# Recognition of ScpB by a nanobody

The nanobody covers a surface of helices, strands and loops on ScpB, a subunit of the SMC-Scp complex. Nonpolar patches on this surface lie among arginines, which offer both positive charges and long hydrocarbon stems.

Target sequence: MNEDHLARVQAIAEAALLAAGKPLSLEQLRELFVEDERPSRQVMEHVLVQLDKACEGRGFELKKVASGYRLQVREELAPWVGRLFEEKPQRYSRALLETLALIAYRQPITRGEIEDIRGVTVSSNIIRTLLEREWVRVVGHRDVPGRPAMYATTRQFLDYFNLTGLDELPPLSEVRDLEEIGREIERNIQGEIQFESSQNDSSDDPGQPGDNQAAESEQTLH

Starting nanobody sequence: QVQLVETGGGLVQPGGSLRLSCTASGFSVKIDWMNWVRQAPGKGLEWLSGIVPFTGETYYVDSVKGRFTISRDNAKNTLYLQMNSLQPDDTAVYFCARSSTVALGDIDEMDYWGQGTQVTVSS

In silico complex, binder last:
């Protein structure tokens, strides 16, 4: 396959990824071509590597996520690009983020099981928000009295957090951090959180319950 | 490259037992939702059992509960299905399948499949 053909395949793939506004799988990209012109899986993968290299130094990048590939704004540029949308950065409560993390590591899991691990009630608003964002879904019901719903994370969760699969989550050794977060939440309910001085970076500080005031920049292009 | 290879199928008499194996490459069986699915002659796919990532909790369709046992060996990167008390209705091609998300019985969520292994239960 000559370089002019590969460059044309790359241009078509780039255009499709730009126009789609959502991730495209390798097979969806291959299906853009009629059978006689369809690149092999191996050729398309090579083209996507070259496209990724071509994005170096640009304001956007090629990202592989659970649902396929997409072009997206580089995370470091989100503070500027995010202003286009007049939307304040989404701020999720520490309780919501902790609940989401427990679901991701312990799924399928019920609300009662989450409450047992966290040591506090999980508000129905947290569960509703996770369902509305489509980050979690009901995947069944536990065979116990009441037949409570069991929750699990979705492809949309993986895509939103730029993951290809659950194997990209931090190691389970961070479970102890969740218990530490639970104790901080209890202190916050009973009194004010003690802060380190303003030099603390909110984006990299793990698990300070009830003190999640940091703006979180999210890069999504549609 | 993700690949799943099933072995252990064959002919067995009613009431007998078989153990199926599925050797995975290109990913770890510990980290993904691993499943067994079967297709009886002239019928659609039927989800049988799954083992969840990390914790290894197991799930079964009611028709095989108590007779079939799913397990995994993380060191060998292999999924197993122990099938006991086999009946002629268990005759099918048995597939190992993987999903990136937990999907209890949702076959449409399976993104990688093995080629299948034939199990035949007859007297």
């Amino acid at each position: 396959m000559n370089e002019d053909h590969l460059a044309r395949v790359q241009a078509i793939a780039e255009a499709a990824l730009l126009a789609a506004g959502k991730p495209l799988s390798l097979e969806q990209l291959r299906e853009l071509f009629v059978e006689d012109e369809r690149p092999s899986r191996q050729v398309m993968e090579h083209v996507l590597v070259q496209l990724d290299k071509a994005c170096e130094g640009r304001g956007f990048e090629l990202k592989k996520v659970a649902s396929g590939y997409r072009l997206q704004v580089r995370e470091e540029l989100a503070p500027w690009v995010g202003r286009l949308f007049e939307e304040k950065p989404q701020r999720y409560s520490r309780a919501l983020l902790e609940t989401l993390a427990l679901i991701a590591y312990r799924q399928p899991i019920t609300r009662g099981e989450i409450e047992d691990i966290r040591g506090v009630t999980v508000s129905s608003n947290i569960i509703r928000t996770l369902l509305e964002r489509e980050w979690v879904r009901v995947v069944g019901h536990r065979d116990v009295p009441g037949r409570p719903a069991m929750y699990a994370t979705t492809r949309q969760f993986l895509d939103y957090f730029n993951l290809t699969g659950l194997d990209e989550l931090p190691p389970l050794s961070e479970v102890r951090d969740l218990e530490e977060i639970g104790r901080e939440i209890e202190r916050n309910i009973q009194g004010e959180i003690q802060f380190e001085s303003s030099q603390n970076d909110s984006s990299d500080d793990p698990g300070q319950p009830g003190d999640n005031q940091a703006a979180e920049s999210e890069q999504t292009l549609h | 490259q993700v690949q799943l290879v099933e072995t252990g199928g064959g002919l067995v008499q009613p009431g007998g037992s078989l153990r199926l194996s599925c050797t995975a490459s290109g990913f770890s069986v510990k980290i993904d939702w691993m499943n067994w699915v079967r297709q009886a002659p002239g019928k659609g796919l039927e989800w049988l059992s799954g083992i969840v990532p990390f914790t290894g909790e197991t799930y079964y369709v009611d028709s095989v509960k108590g007779r079939f046992t799913i397990s995994r060996d993380n060191a060998k990167n292999t999924l197993y299905l122990q099938m006991n008390s086999l009946q002629p209705d268990d005759t099918a091609v048995y597939f190992c399948a993987r999903s990136s998300t937990v999907a209890l019985g949702d076959i449409d969520e399976m993104d990688y499949w093995g080629q299948g292994t034939q199990v035949t239960v007859s007297s």

Residues are numbered sequentially along each chain, without an antibody numbering scheme. All structures and effects on binding are computed estimates, untested by experiment. Each variant is made from, and compared with, the best design so far, called the incumbent.

Variant 1. V102→S and E109→Y alter CDR3. V102 rests against target Q107, P108 and A152, with a backbone hydrogen bond to R137; E109 holds target R155 by a salt bridge and a backbone hydrogen bond. The pair is predicted to be an affinity-reducing change. The variant cannot be placed reliably on ScpB. Loss of nonpolar packing, charge pairing or both may be responsible.

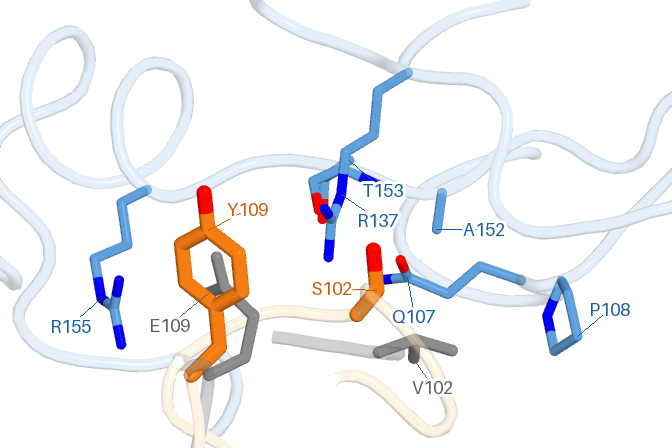
V102→S and E109→Y laid onto the earlier design's pose near target Q107, P108, R137, A152 and R155, with old side chains gray, new ones orange and target residues blue. Throughout, dashed lines are the polar contacts of just the one model drawn; the text follows the consensus of the predictions, so the two can differ.

Variant 2. Consider L104→P, which replaces a CDR3 leucine lying against target V139. It is expected to worsen binding, and no dependable pose emerges. Proline shortens the side chain and restricts the backbone, which the loop may tolerate poorly in this particular design.

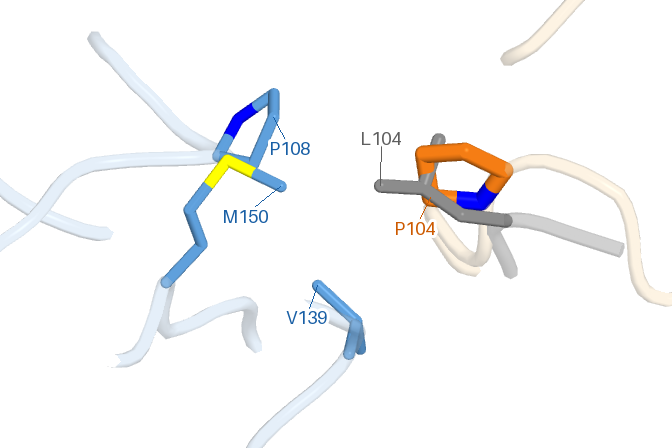
L104→P beside target P108, V139 and M150.

Variant 3. F54→Y adds a hydroxyl to a CDR2 ring touching target L166, while D106→A removes the CDR3 carboxylate paired with target R137. Predicted affinity declines from that of the incumbent, still the starting design. The bound arrangement is uncertain; the lost salt bridge is a plausible cause, though neither replacement is tested alone.

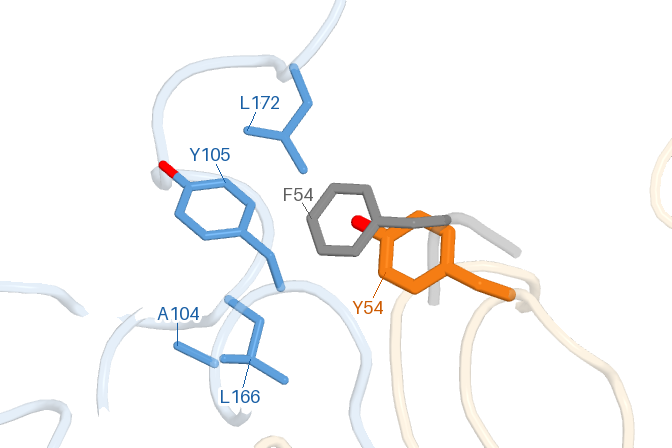
F54→Y near target A104, Y105, L166 and L172.

Variant 4. D32→F changes a CDR1 residue with no persistent target contact, and S100→L a CDR3 residue that grazes target L158, T164 and L166. In this variant the modeled interaction is strengthened, and both replacements enter the incumbent. F32 finds no steady partner, while L100 lightly touches the serine's neighbors plus target A66 and R155. Added nonpolar surface may help, but these faint contacts do not clearly explain the gain.

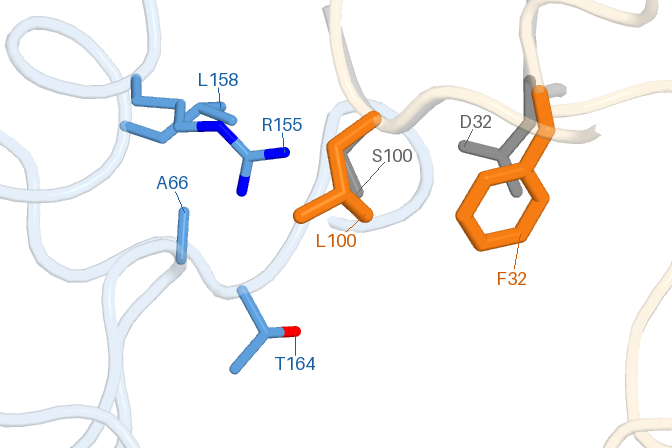
S100→L and D32→F, with target A66, R155, L158 and T164.

Variant 5. E57→T removes the CDR2 salt bridge to target R142, and L100→D puts a charge where leucine brushes target A66, R155, L158, T164 and L166. Carrying both, the binder is predicted to be greatly impaired in binding. Its placement is unresolved. The loss may reflect the missing ion pair, the cost of drawing aspartate out of water in this design, or both.

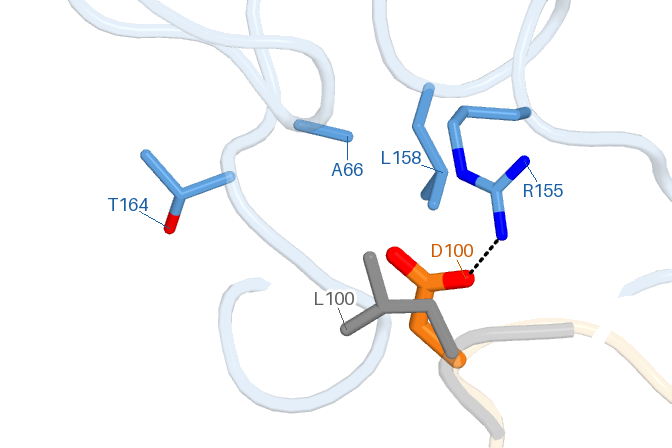
L100→D among target A66, R155, L158 and T164.

Variant 6. L100→T shortens the same loosely held leucine, and V102→Y enlarges the valine seated on target Q107, P108 and A152. The model estimates that binding is sharply diminished. It offers no trustworthy pose. Tyrosine may be too large for the valine's site, although the threonine could also contribute.

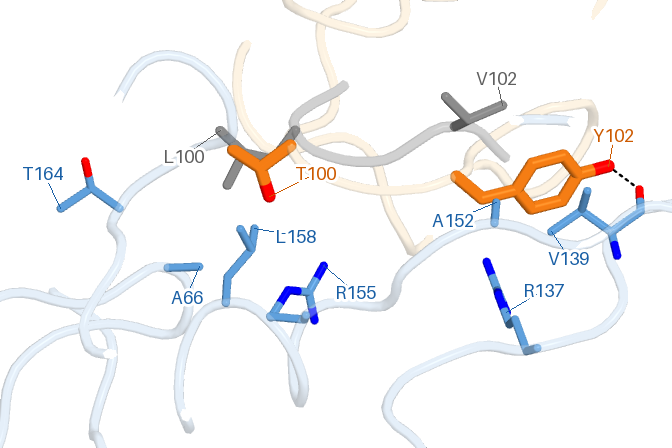
V102→Y and L100→T, with target A66, R137, V139, A152, R155 and L158.

Variant 7. F54→Y now accompanies D106→E. In the incumbent, F54 only skims target L166, and D106 pairs with target R137. For the complex, the change is computed to be affinity-neutral, and it is not retained. Y54 grazes target Y105, E106 keeps the salt bridge, and binder L100 settles against target L158. The contrast with variant 3 suggests that charge at position 106 matters more than length, although the incumbents differ.

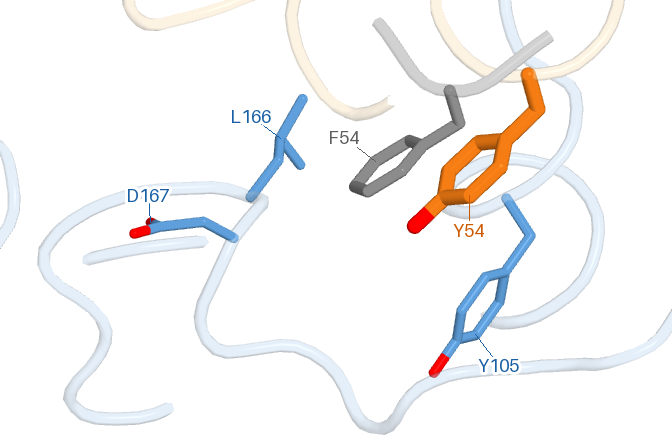
F54→Y beside target Y105, L166 and D167.

Variant 8. Consider T101→V, at a CDR3 position resting on target T154 and R155. It is predicted to improve binding and joins the incumbent. Valine keeps both contacts, and binder E109 gains a salt bridge to target R137. Exchanging a hydroxyl for a methyl preserves the branched shape and probably makes the side chain easier to bury.

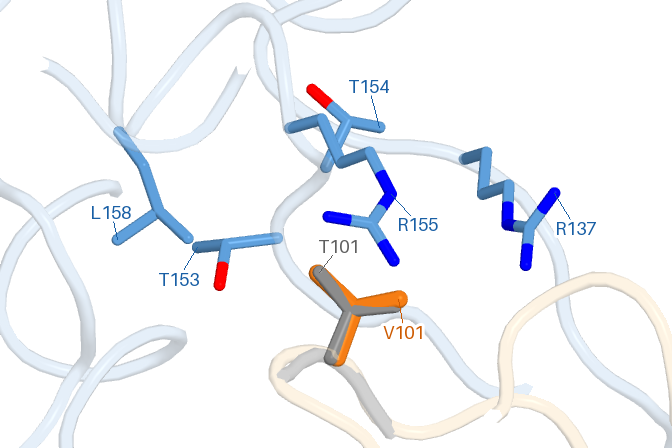
T101→V near target R137, T153, T154, R155 and L158.

Variant 9. I31→Y replaces a CDR1 residue lying against target D167, and L104→M the leucine on target V139. Here the modeled interaction is greatly strengthened, and the variant becomes the incumbent. Y31 stays on D167, while M104 reaches target P108 as well as V139. In CDR2, binder P53, F54 and T55 gain contacts with target L166, Y105 and R106, respectively. This suggests a closer fit across several loops, though neither replacement can be credited alone.

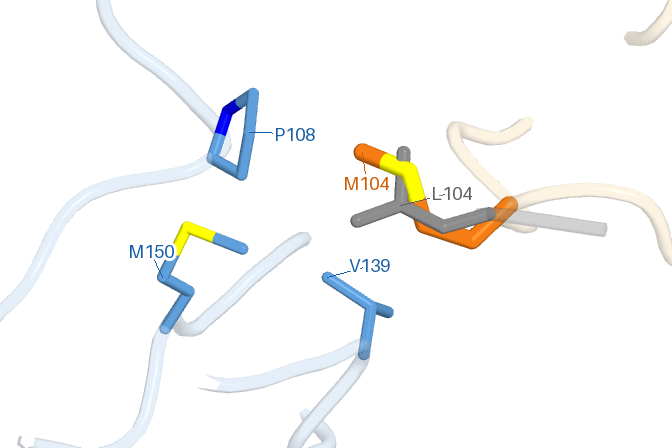
L104→M beside target P108, V139 and M150.

Variant 10. Y31→F removes the hydroxyl from the ring on target D167, and M104→P replaces the methionine spanning target P108 and V139. Predicted affinity shows no real departure from the incumbent, which stands. F31 keeps its contact, P104 touches only V139, and binder V102 loses target A152. Proline appears better tolerated than in variant 2, perhaps because the rest of the interface now gives more support.

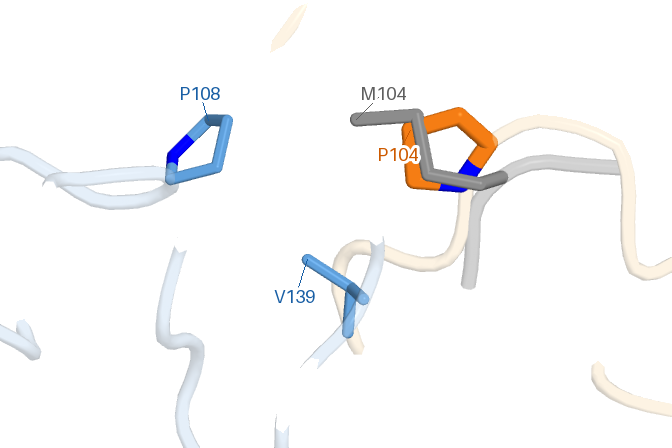
M104→P with target P108 and V139.

Variant 11. L100→D replaces a leucine now resting on target A66, and Y112→S a CDR3 tyrosine that just reaches target R41. Carrying both, the binder is essentially unchanged in predicted binding, and neither is kept. S112 has no lasting contact, while D100 lies against target R155 and L158 and forms a salt bridge with R155. That pairing may offset the cost of burying a charge. The result also points toward E57→T as the cause in variant 5, without isolating it.

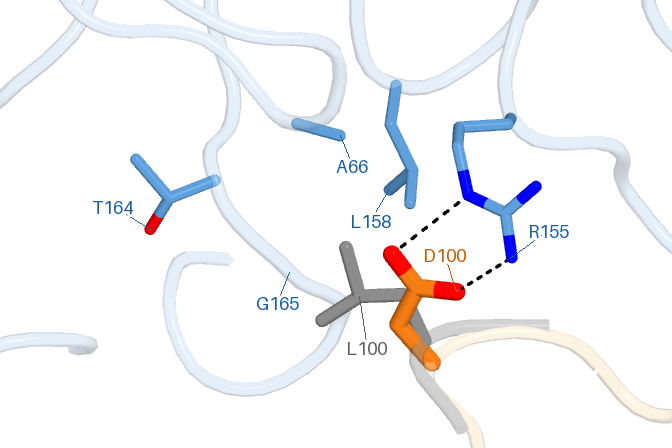
L100→D near target A66, R155, L158, T164 and G165.

Variant 12. M104→K introduces a positive charge where methionine covers target P108 and V139. The model estimates no appreciable change in binding, and methionine stays. Lysine makes no stable target contact and may turn toward solvent. The methionine's contacts thus seem dispensable in this design.

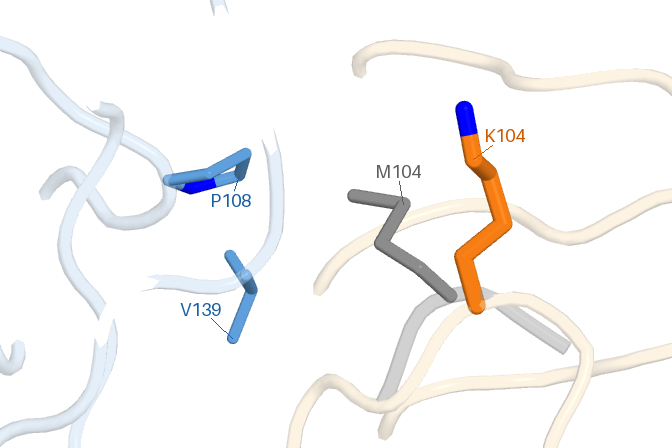
M104→K with target P108 and V139.

Variant 13. E109→D shortens the residue that holds target R155 through a salt bridge and a backbone hydrogen bond. The replacement is affinity-neutral in the modeled complex and is not carried forward. Aspartate keeps both interactions and also pairs with target R137, while binder L100 gains contact with R155. Either acid seems able to serve this basic patch; the added contacts bring no evident benefit.

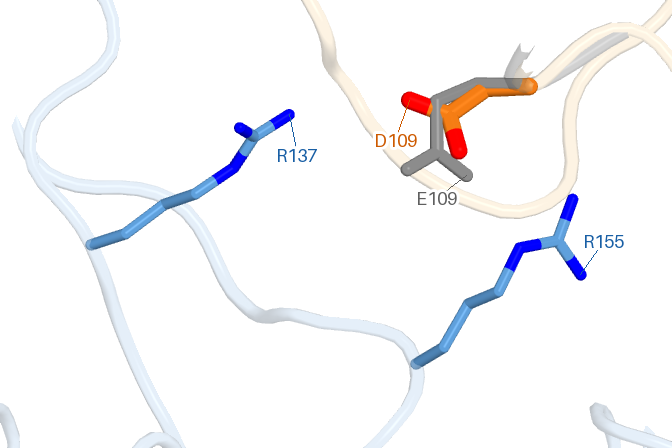
E109→D with target R137 and R155.

Variant 14. Consider Y31→P with Y59→L. Y31 lies on target D167, while Y59, in CDR2, covers target P108 and M150 and hydrogen-bonds to R142. The pair is expected to worsen binding. P31 still meets D167, but L59 only grazes P108, and binder M104 loses target P108 and V139. Either lost ring could matter, and proline may also reshape CDR1.

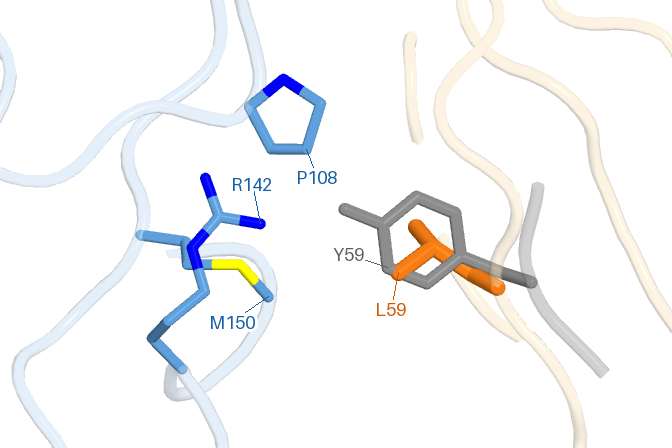
Y59→L near target P108, R142 and M150.

Variant 15. Y59→V, on its own, removes the same ring from target P108, M150 and R142. Predicted affinity stays about level with the incumbent, which is retained. Valine makes no consistent target contact, so the tyrosine seems to contribute less than its contacts imply. By inference, Y31→P is the likelier cause in variant 14, although leucine and valine need not behave alike.

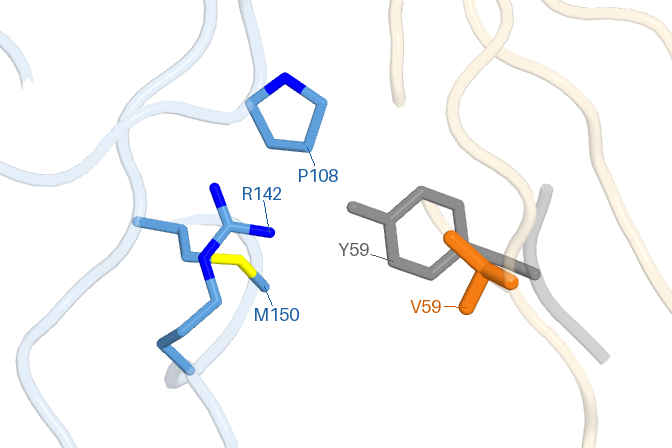
Y59→V near target P108, R142 and M150.

Variant 16. V101→Y puts an aromatic ring where valine fits against target T154 and R155. In this variant the computed interaction is weakened. Tyrosine lies along R155 and hydrogen-bonds to it, but leaves T154. Binder V102 gains a backbone hydrogen bond to target R137, while binder E109 loses its own to R155. The larger side chain probably disturbs a close fit by more than the new bonds repay.

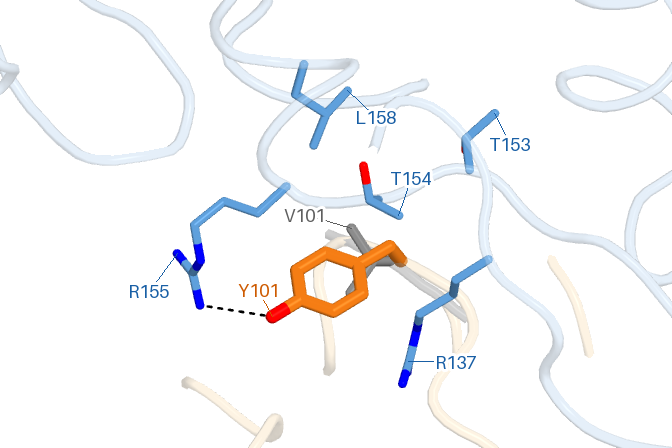
V101→Y near target R137, T153, T154, R155 and L158.

The best design overall is variant 9, which carries I31→Y, D32→F, S100→L, T101→V and L104→M. It is predicted to bind far better than the starting nanobody, and its interface is modeled with moderate confidence.

Final sequence: QVQLVETGGGLVQPGGSLRLSCTASGFSVKYFWMNWVRQAPGKGLEWLSGIVPFTGETYYVDSVKGRFTISRDNAKNTLYLQMNSLQPDDTAVYFCARSLVVAMGDIDEMDYWGQGTQVTVSS

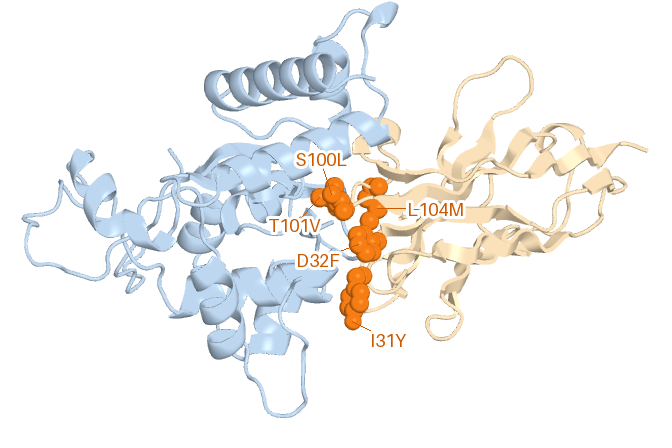
The whole final complex, with the target pale blue, the binder pale orange and side chains that differ from the start as orange spheres.

Against ScpB, the predictions favor compact nonpolar side chains in the middle of CDR3. The clearest case is valine at binder position 101, on target T154 and R155. Valine at 102, on target Q107, P108 and A152, also appears preferred, though it is only replaced in pairs. Acidic residues suit the surrounding arginines: binder E57 for target R142, and either acid at 109 for target R155. Either acid at binder 106 can pair with target R137, although that bridge is absent from the final model.

The predictions also favor an aromatic ring at binder 31, against target D167, and the combination of F32 and L100, which in the final model meet target D167 and A66. Binder F54 lies among target Y105, L166 and L169. Positions 59, 100 and 104 of the binder tolerate considerable change once the rest of this interface is in place. The predictions argue against a bulky ring at 101 and against proline at 104 in the starting design. Less certainly, they disfavor serine or tyrosine at 102, proline at 31, and removal of the acids that face the target's arginines.